Q: The target is a Thiaminase-2/PQQC domain-containing protein from Spiroplasma, possibly one domain of it: MTKFDELLSSIKKEYHNFLNHPFIIGIVKNEVTRQGFDYFINQNYYILVEVIRIWGSLLVKAHNEKQMVFLIRGLNIMIKYITQINQNYQCQELKNIKPSQITIDFINYLWELSLEGTYQDLIVAFSICSFGHYNFRQLILDTYLDLNELHPYYWWLLLYINDNQDLELQQKWVEYLNQELTDTTAEEMEKFKVIFYKVQQFENNFLNDCLKFNSYK

The starting design is a 64-residue minibinder: MKMEFVLARIFLRLYKKYPEEETNEAHNRLKEYFERNEGEFSRLSEEELQARADRFVDEYFASR

Folding the sequences together gives this model.
């Protein structure tokens, strides 16, 4: 069992809940209100921009050129993604978005890791975030049967359906994580399991919060 | 959004027929093809663009 497999198995229930989250399924099936979708996109945009900023601390903590090249590639992909969101959806300027308390708590946790933690702590945290993006894509692909411009959120679905440039990077995340954690102790692994759990729980809580805008029926 | 719709329809068609790895590779090659020809292809109708994409994909799998 690899170190990544051990981390993922420690959050099996939380990960399963995320994989089948009713908010994402609701977007695909056009069952989410416009208000709920707008809330989701603005909060998600805020989170993504802050994640990009915190990602910069990985570059500061990186030990060699190979790690820096990997991190720059990841940064470029995230920048392209938020640019595509802005091209298709006029998010409020970042200064005008009111982050929810859940968003604030998540971002503060990641900043705390960046300031007080190690390269490994952040790599662990961001590996599960990367799986979240891939998971949305897989859920859309397995659920979405008809593609047409009359779906009110079709532009968001197109971003995921067409966003396969990260497959190589996602496969390499597992490899990089296992290499980085090769010599970690059992005590260190317990710390990383806590990080994995907290990040996954923040992501689940974020999506659960978006459900508050679901209409009656 | 013409190019994005065509790319997505091709992906979904291939995803039903081929393993994800082969689907992703073919889709990436199609994206590169569209990017290289963006000027010309942006002036095509969606139907014409679909036809170009269908031919590209057919040739891709025929050459393997």
């Amino acid at each position: 069992m690899t170190k990544f497999d051990e981390l993922l198995s420690s959050i099996k229930k939380e990960y399963h809940n995320f994989l089948n989250h009713p908010f994402i399924i609701g977007i695909v099936k056009n069952e989410v209100t416009r208000q709920g979708f707008d809330y989701f996109i603005n909060q998600n945009y805020y989170i993504l921009v802050e994640v990009i900023r915190i990602w910069g601390s990985l570059l500061v903590k990186a030990h060699n050129e190979k790690q820096m090249v990997f991190l720059i590639r990841g940064l470029n992909i995230m920048i392209k993604y938020i640019t595509q969101i802005n091209q298709n959806y006029q998010c409020q300027e970042l200064k005008n978005i009111k982050p929810s308390q859940i968003t604030i708590d998540f971002i503060n946790y990641l900043w705390e890791l960046s300031l007080e933690g190690t390269y490994q702590d952040l790599i662990v945290a961001f590996s599960i975030c990367s799986f979240g993006h891939y998971n949305f894509r897989q859920l859309i692909l397995d659920t979405y049967l008809d593609l047409n411009e009359l779906h009110p959120y079709y532009w968001w679905l197109l971003l995921y359906i067409n966003d396969n440039q990260d497959l190589e990077l996602q496969q390499k995340w597992v490899e990089y994580l296992n290499q980085e954690l090769t010599d970690t102790t059992a005590e260190e692994m317990e710390k990383f399991k806590v990080i994995f759990y907290k990040v996954q729980q923040f992501e689940n809580n974020f999506l659960n919060d978006c459900l508050k805008f679901n209409s009656y029926k | 959004m013409k190019m994005e719709f065509v790319l997505a329809r091709i992906f979904l068609r291939l995803y039903k027929k081929y393993p994800e790895e082969e689907t992703n590779e073919a889709h990436n090659r199609l994206k590169e093809y569209f990017e290289r020809n963006e000027g010309e292809f942006s002036r095509l109708s969606e139907e014409e663009l679909q036809a170009r994409a269908d031919r590209f994909v057919d040739e891709y799998f025929a050459s393997r």

How does it sit?

A: All structures and outcomes here are computed rather than measured, with each effect coming from a comparison of predicted interfaces. On the binder's first helix, F5 lies among target L147, N148, E149, Y154 and L158, with M1 nearby. Binder A8, F11 and L12 cover target I161, and F11 also meets R137 and L141. Binder E4 and A8 make backbone hydrogen bonds to target N162, while Y15 bonds to target Q138 and D142. On the second helix, E20 forms a salt bridge with target R137, and H27 and K31 bond to the target around N162.

Q: Each step mutates the parent sequence, the best design so far. What does F5->L + L14->A + N28->D do?

A: It scores below the parent, and the binder has no reliable predicted placement. F5 was the only one of these residues with extensive contact, so shrinking it is a plausible cause, though the mutations cannot be separated.

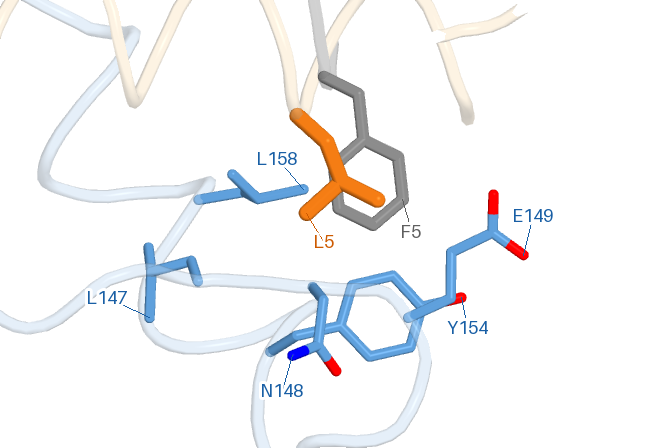
Binder F5->L near target L147, Y154 and L158, with the old side chain gray, the new one orange and target residues blue. The close-ups each come from a single predicted structure, whose polar contacts are dashed; the description keeps to bonds found in a majority of the models.

Q: What about F11->Y + Y15->F?

A: The pair is predicted to be harmless but no help, so the parent stays. The hydroxyl added at binder position 11 brings a hydrogen bond to target R137, while removing the one at 15 costs the bonds to target Q138 and D142. Gain and loss may cancel.

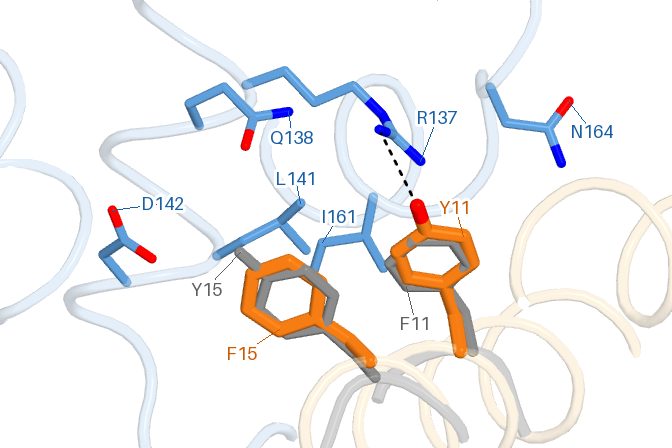
Binder F11->Y + Y15->F with target R137, Q138, L141 and D142.

Q: And F11->Y + E20->K?

A: This scores far above the parent, and both mutations carry forward. Y11 again bonds to target R137, this time with Y15 intact. K20 gives up the salt bridge to R137 and sits near its like charge, but pairs with target D166, bonds to Q138 and touches L167. Binder N24 also gains hydrogen bonds to target N164. The richer polar network probably outweighs the repulsion, though this step cannot divide the credit.

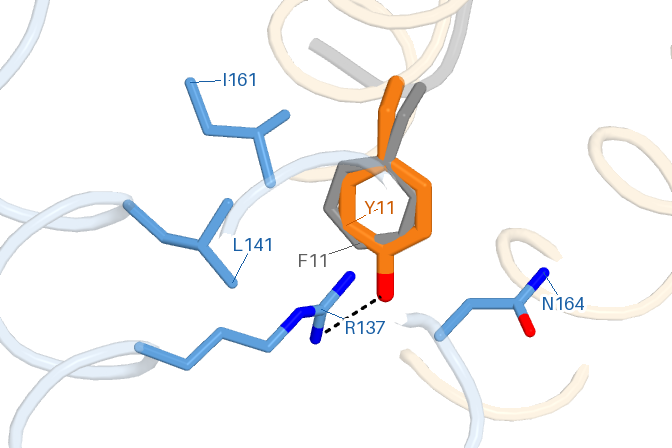
Binder F11->Y with target R137, L141, I161 and N164.

Q: How does F5->Y + Y11->A + L12->F fare?

A: It falls far below the parent. Y5 keeps only target E149 and Y154, and A11 loses the bond to target R137 and most of its packing. F12 reaches target Y144 and L147, but that apparently cannot make up for the losses.

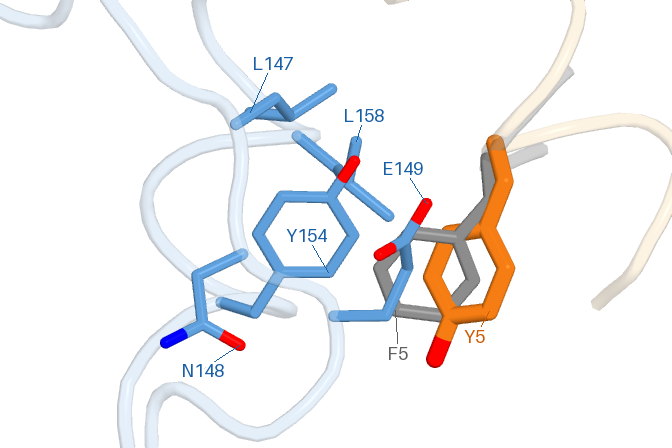
Binder F5->Y with target L147, N148, E149, Y154 and L158.

Q: What happens with E4->P + A8->T?

A: These are predicted to be very harmful, leaving no dependable pose. Both positions made backbone bonds to target N162. Proline lacks an amide hydrogen and can distort a helix, while branched threonine may crowd target I161. Either could be responsible.

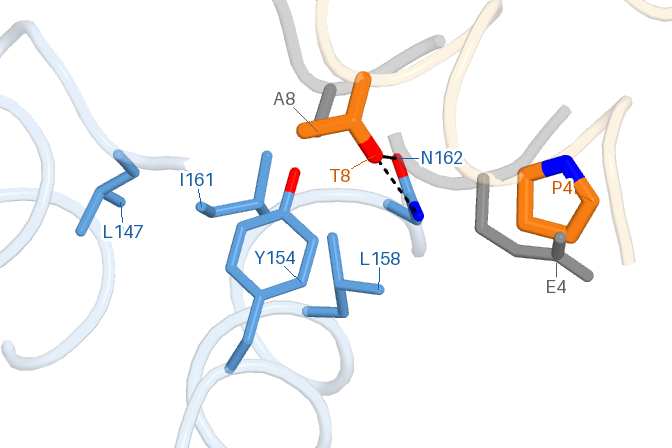
Binder E4->P + A8->T near target L158, I161 and N162.

Q: And E4->D by itself?

A: It is predicted to be helpful and joins the parent sequence. The backbone bond to target N162 is unchanged. Elsewhere, binder N24 gains a bond to target D166, M1 leaves target L158, and binder E46 comes near the like charge of target E149. The shorter side chain may let the binder settle differently, but its own contacts do not explain the gain.

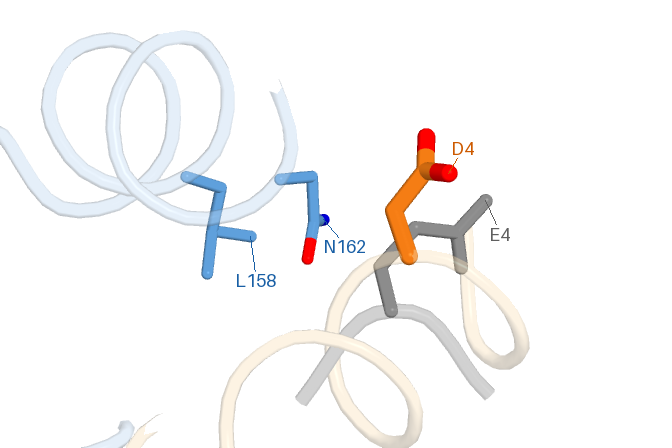
Binder E4->D with target L158 and N162.

Q: What does N28->Q + R36->E bring?

A: It scores level with the parent and is not kept. The longer Q28 turns a glancing contact with target N164 into a hydrogen bond, and position 36 stays off the interface. An extra bond does not guarantee a better result.

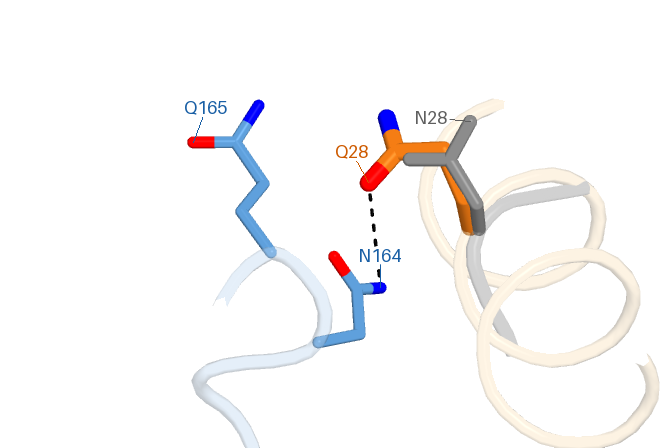
Binder N28->Q with target N164 and Q165.

Q: How about R9->V?

A: That mutation scores far below the parent. R9 only grazed target L147, and V9 makes no lasting contact. Binder N24 loses its bond to target D166, which suggests an indirect shift, but the local contacts hardly account for so large a drop.

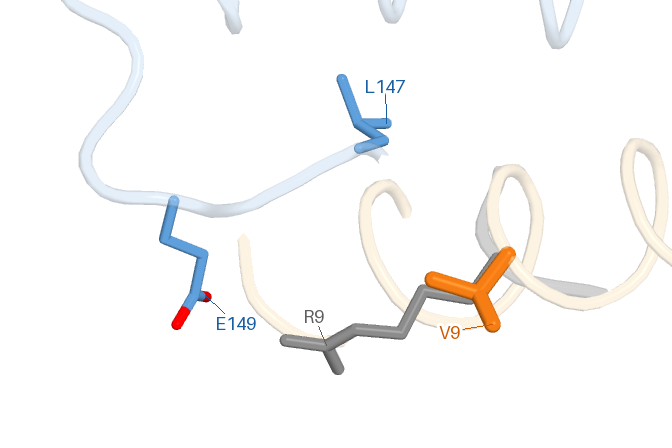
Binder R9->V near target L147 and E149.

Q: What comes of A8->G + E35->D?

A: The prediction is that they are very harmful. G8 keeps the backbone bond to target N162 but has no methyl group to rest against I161. Binder F5 also loses target L147, L12 loses I161, and Y15 loses its bond to D142. Position 35 stays clear of the target, making glycine the likelier cause.

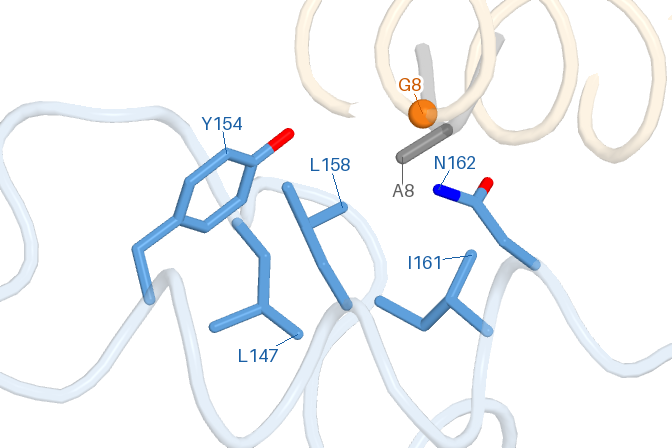
Binder A8->G with target L147, I161 and N162.

Q: And F5->L + A8->G + N28->Q?

A: Together they land far below the parent. L5 holds only target E149 and Y154, G8 loses I161, and Q28 merely brushes N164 and Q165. Binder K20 also loses its salt bridge to target D166. Shrinking two neighbors on the helix face probably leaves it underfilled.

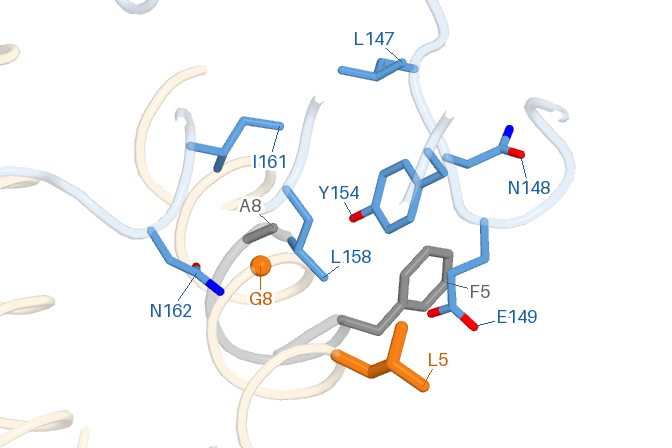
Binder F5->L + A8->G with target L147, E149, Y154, L158 and I161.

Q: What does A8->G do alone?

A: It is predicted to be very harmful. Contact with target I161 goes, as do binder F5's contact with target L147 and K20's salt bridge to D166. In this parent, the methyl group seems to help seat both helices.

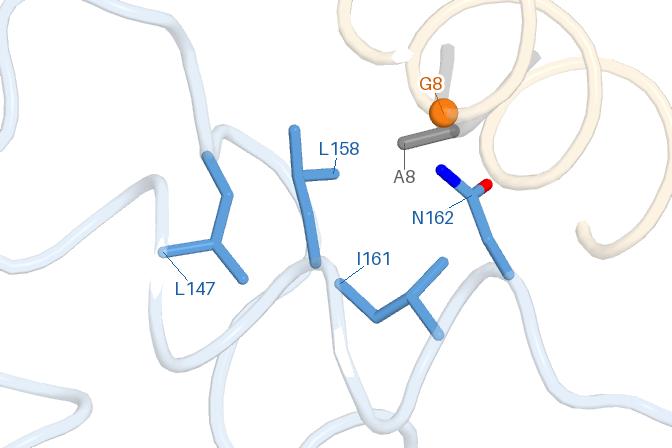
Binder A8->G with target L147, L158, I161 and N162.

Q: What about R9->K + E21->M + K31->R?

A: This set scores far below the parent. K9 gains contact with target L147, but M21 stays off the target and R31 loses lysine's bond to the backbone of target N162. Binder K20 loses its salt bridge, and N24 its bond to the backbone of target N164. Even swaps that preserve charge may disturb this network, although no single mutation can be blamed.

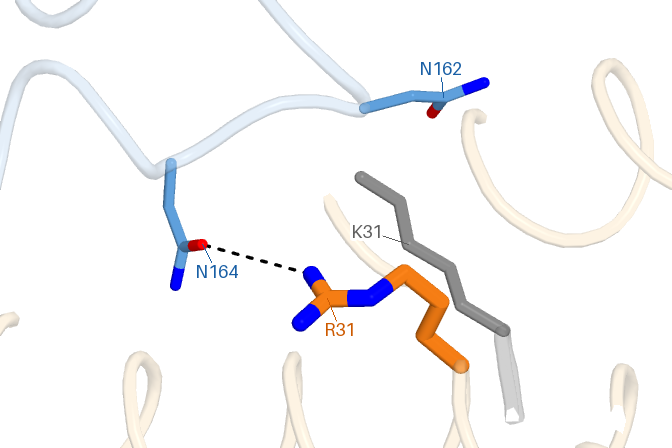
Binder K31->R with target N162 and N164.

Q: How does E21->A + N24->I turn out?

A: The pair is predicted to do great harm. E21 had little contact to lose. I24 rests against target N164 and L167, but its nonpolar side chain cannot replace asparagine's hydrogen bonds to N164 and D166. Binder K20 also lets go of target Q138 and L167. This patch seems to prefer a polar partner.

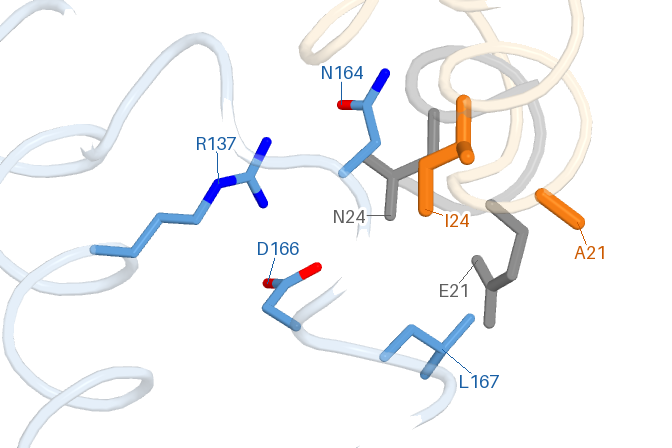
Binder E21->A + N24->I near target N164, D166 and L167.

Q: What if K20->E restores the starting residue?

A: The design drops far below the parent. E20 keeps only target L167, losing the Q138 bond and the D166 salt bridge without regaining the one to R137. Binder N24 loses D166 too. This single change supports lysine's role in the earlier gain, probably because it complements the negative D166.

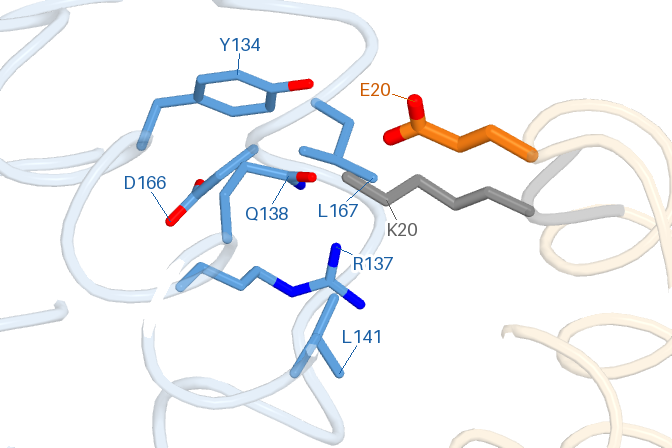
Binder K20->E with target R137, Q138, D166 and L167.

Q: And F5->Y + R9->Y + Y11->F?

A: They score far below the parent. Y9 meets target L147, but Y5 loses N148 and L158, and F11 cannot hydrogen bond to R137. Binder K20's salt bridge goes as well. The added hydroxyl at 5 may fit poorly and the one at 11 may be missed, but neither is isolated.

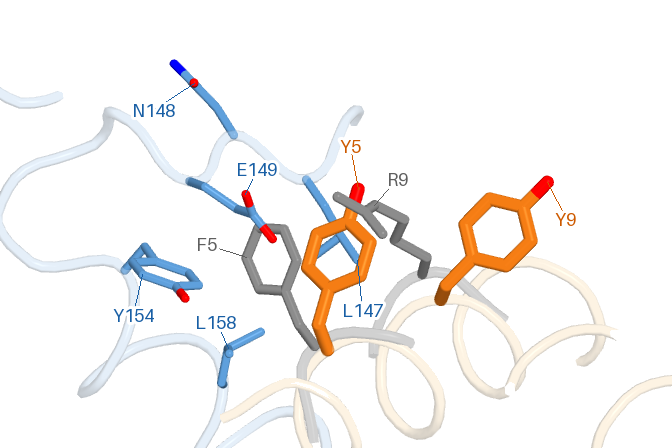
Binder F5->Y + R9->Y with target L147, N148, E149, Y154 and L158.

Q: What does A8->G + R9->V + N28->Q do?

A: It scores above the parent, and all three carry forward. G8 keeps its backbone bond to target N162, V9 skims L147, and Q28 bonds to N164. Binder M1 gains contact with target W155, and H27 with N164. Yet A8->G and R9->V were each very harmful alone, and N28->Q gave no gain alongside R36->E. Perhaps the smaller neighbors together permit a different seating, but the contacts do not settle it.

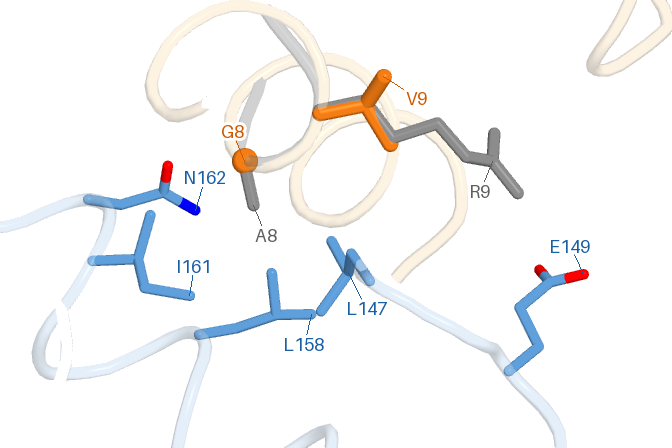
Binder A8->G + R9->V with target L147, I161 and N162.

Q: How about V9->M + E21->W + K31->G?

A: These are predicted to be very harmful. M9 lies against target L147 more fully than valine, W21 finds no partner, and position 31, already off the target in this parent, stays off. The contacts do not explain the drop, though glycine could weaken the second helix.

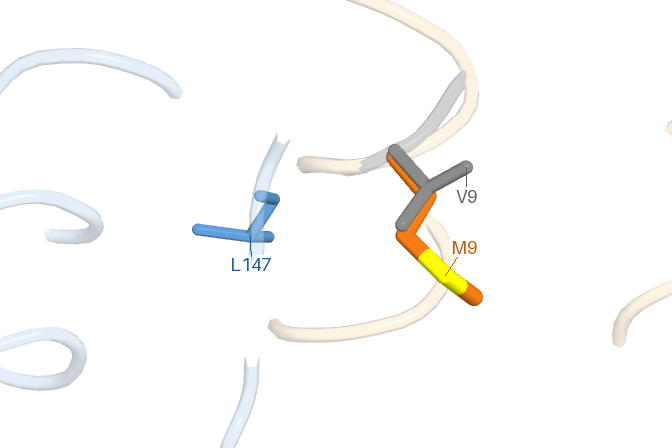
Binder V9->M with target L147.

Q: Which design is best overall?

A: The one carrying E4->D + A8->G + R9->V + F11->Y + E20->K + N28->Q, which scores far above the start and has a confidently predicted interface: MKMDFVLGVIYLRLYKKYPKEETNEAHQRLKEYFERNEGEFSRLSEEELQARADRFVDEYFASR

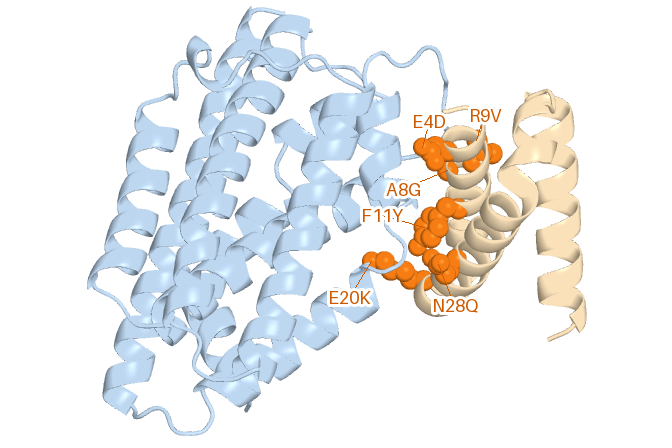
The final complex, with the target pale blue, the binder pale orange and side chains that differ from the start as orange spheres.

Q: What does this target want from a binder?

A: On the first helix, the predictions favor phenylalanine at 5 against target L147, Y154 and L158, and leucine at 12 against I161. Tyrosines at 11 and 15 suit a mixed surface, covering target L141 while bonding to R137, Q138 and D142. Aspartate at 4 and a small residue at 8 accompany the backbone bonds to target N162.

On the second helix, they favor polar side chains: lysine at 20 for target D166 and Q138, asparagine at 24 for N164 and D166, and histidine at 27 with glutamine at 28 around N162 and N164.

They disfavor glutamate at 20 and, with less certainty because these came in groups, leucine or tyrosine at 5, proline at 4, threonine at 8, alanine at 11 and isoleucine at 24. Glycine at 8 and valine at 9 are favored only together, alongside glutamine at 28, so a mutation's predicted value depends on the residues around it.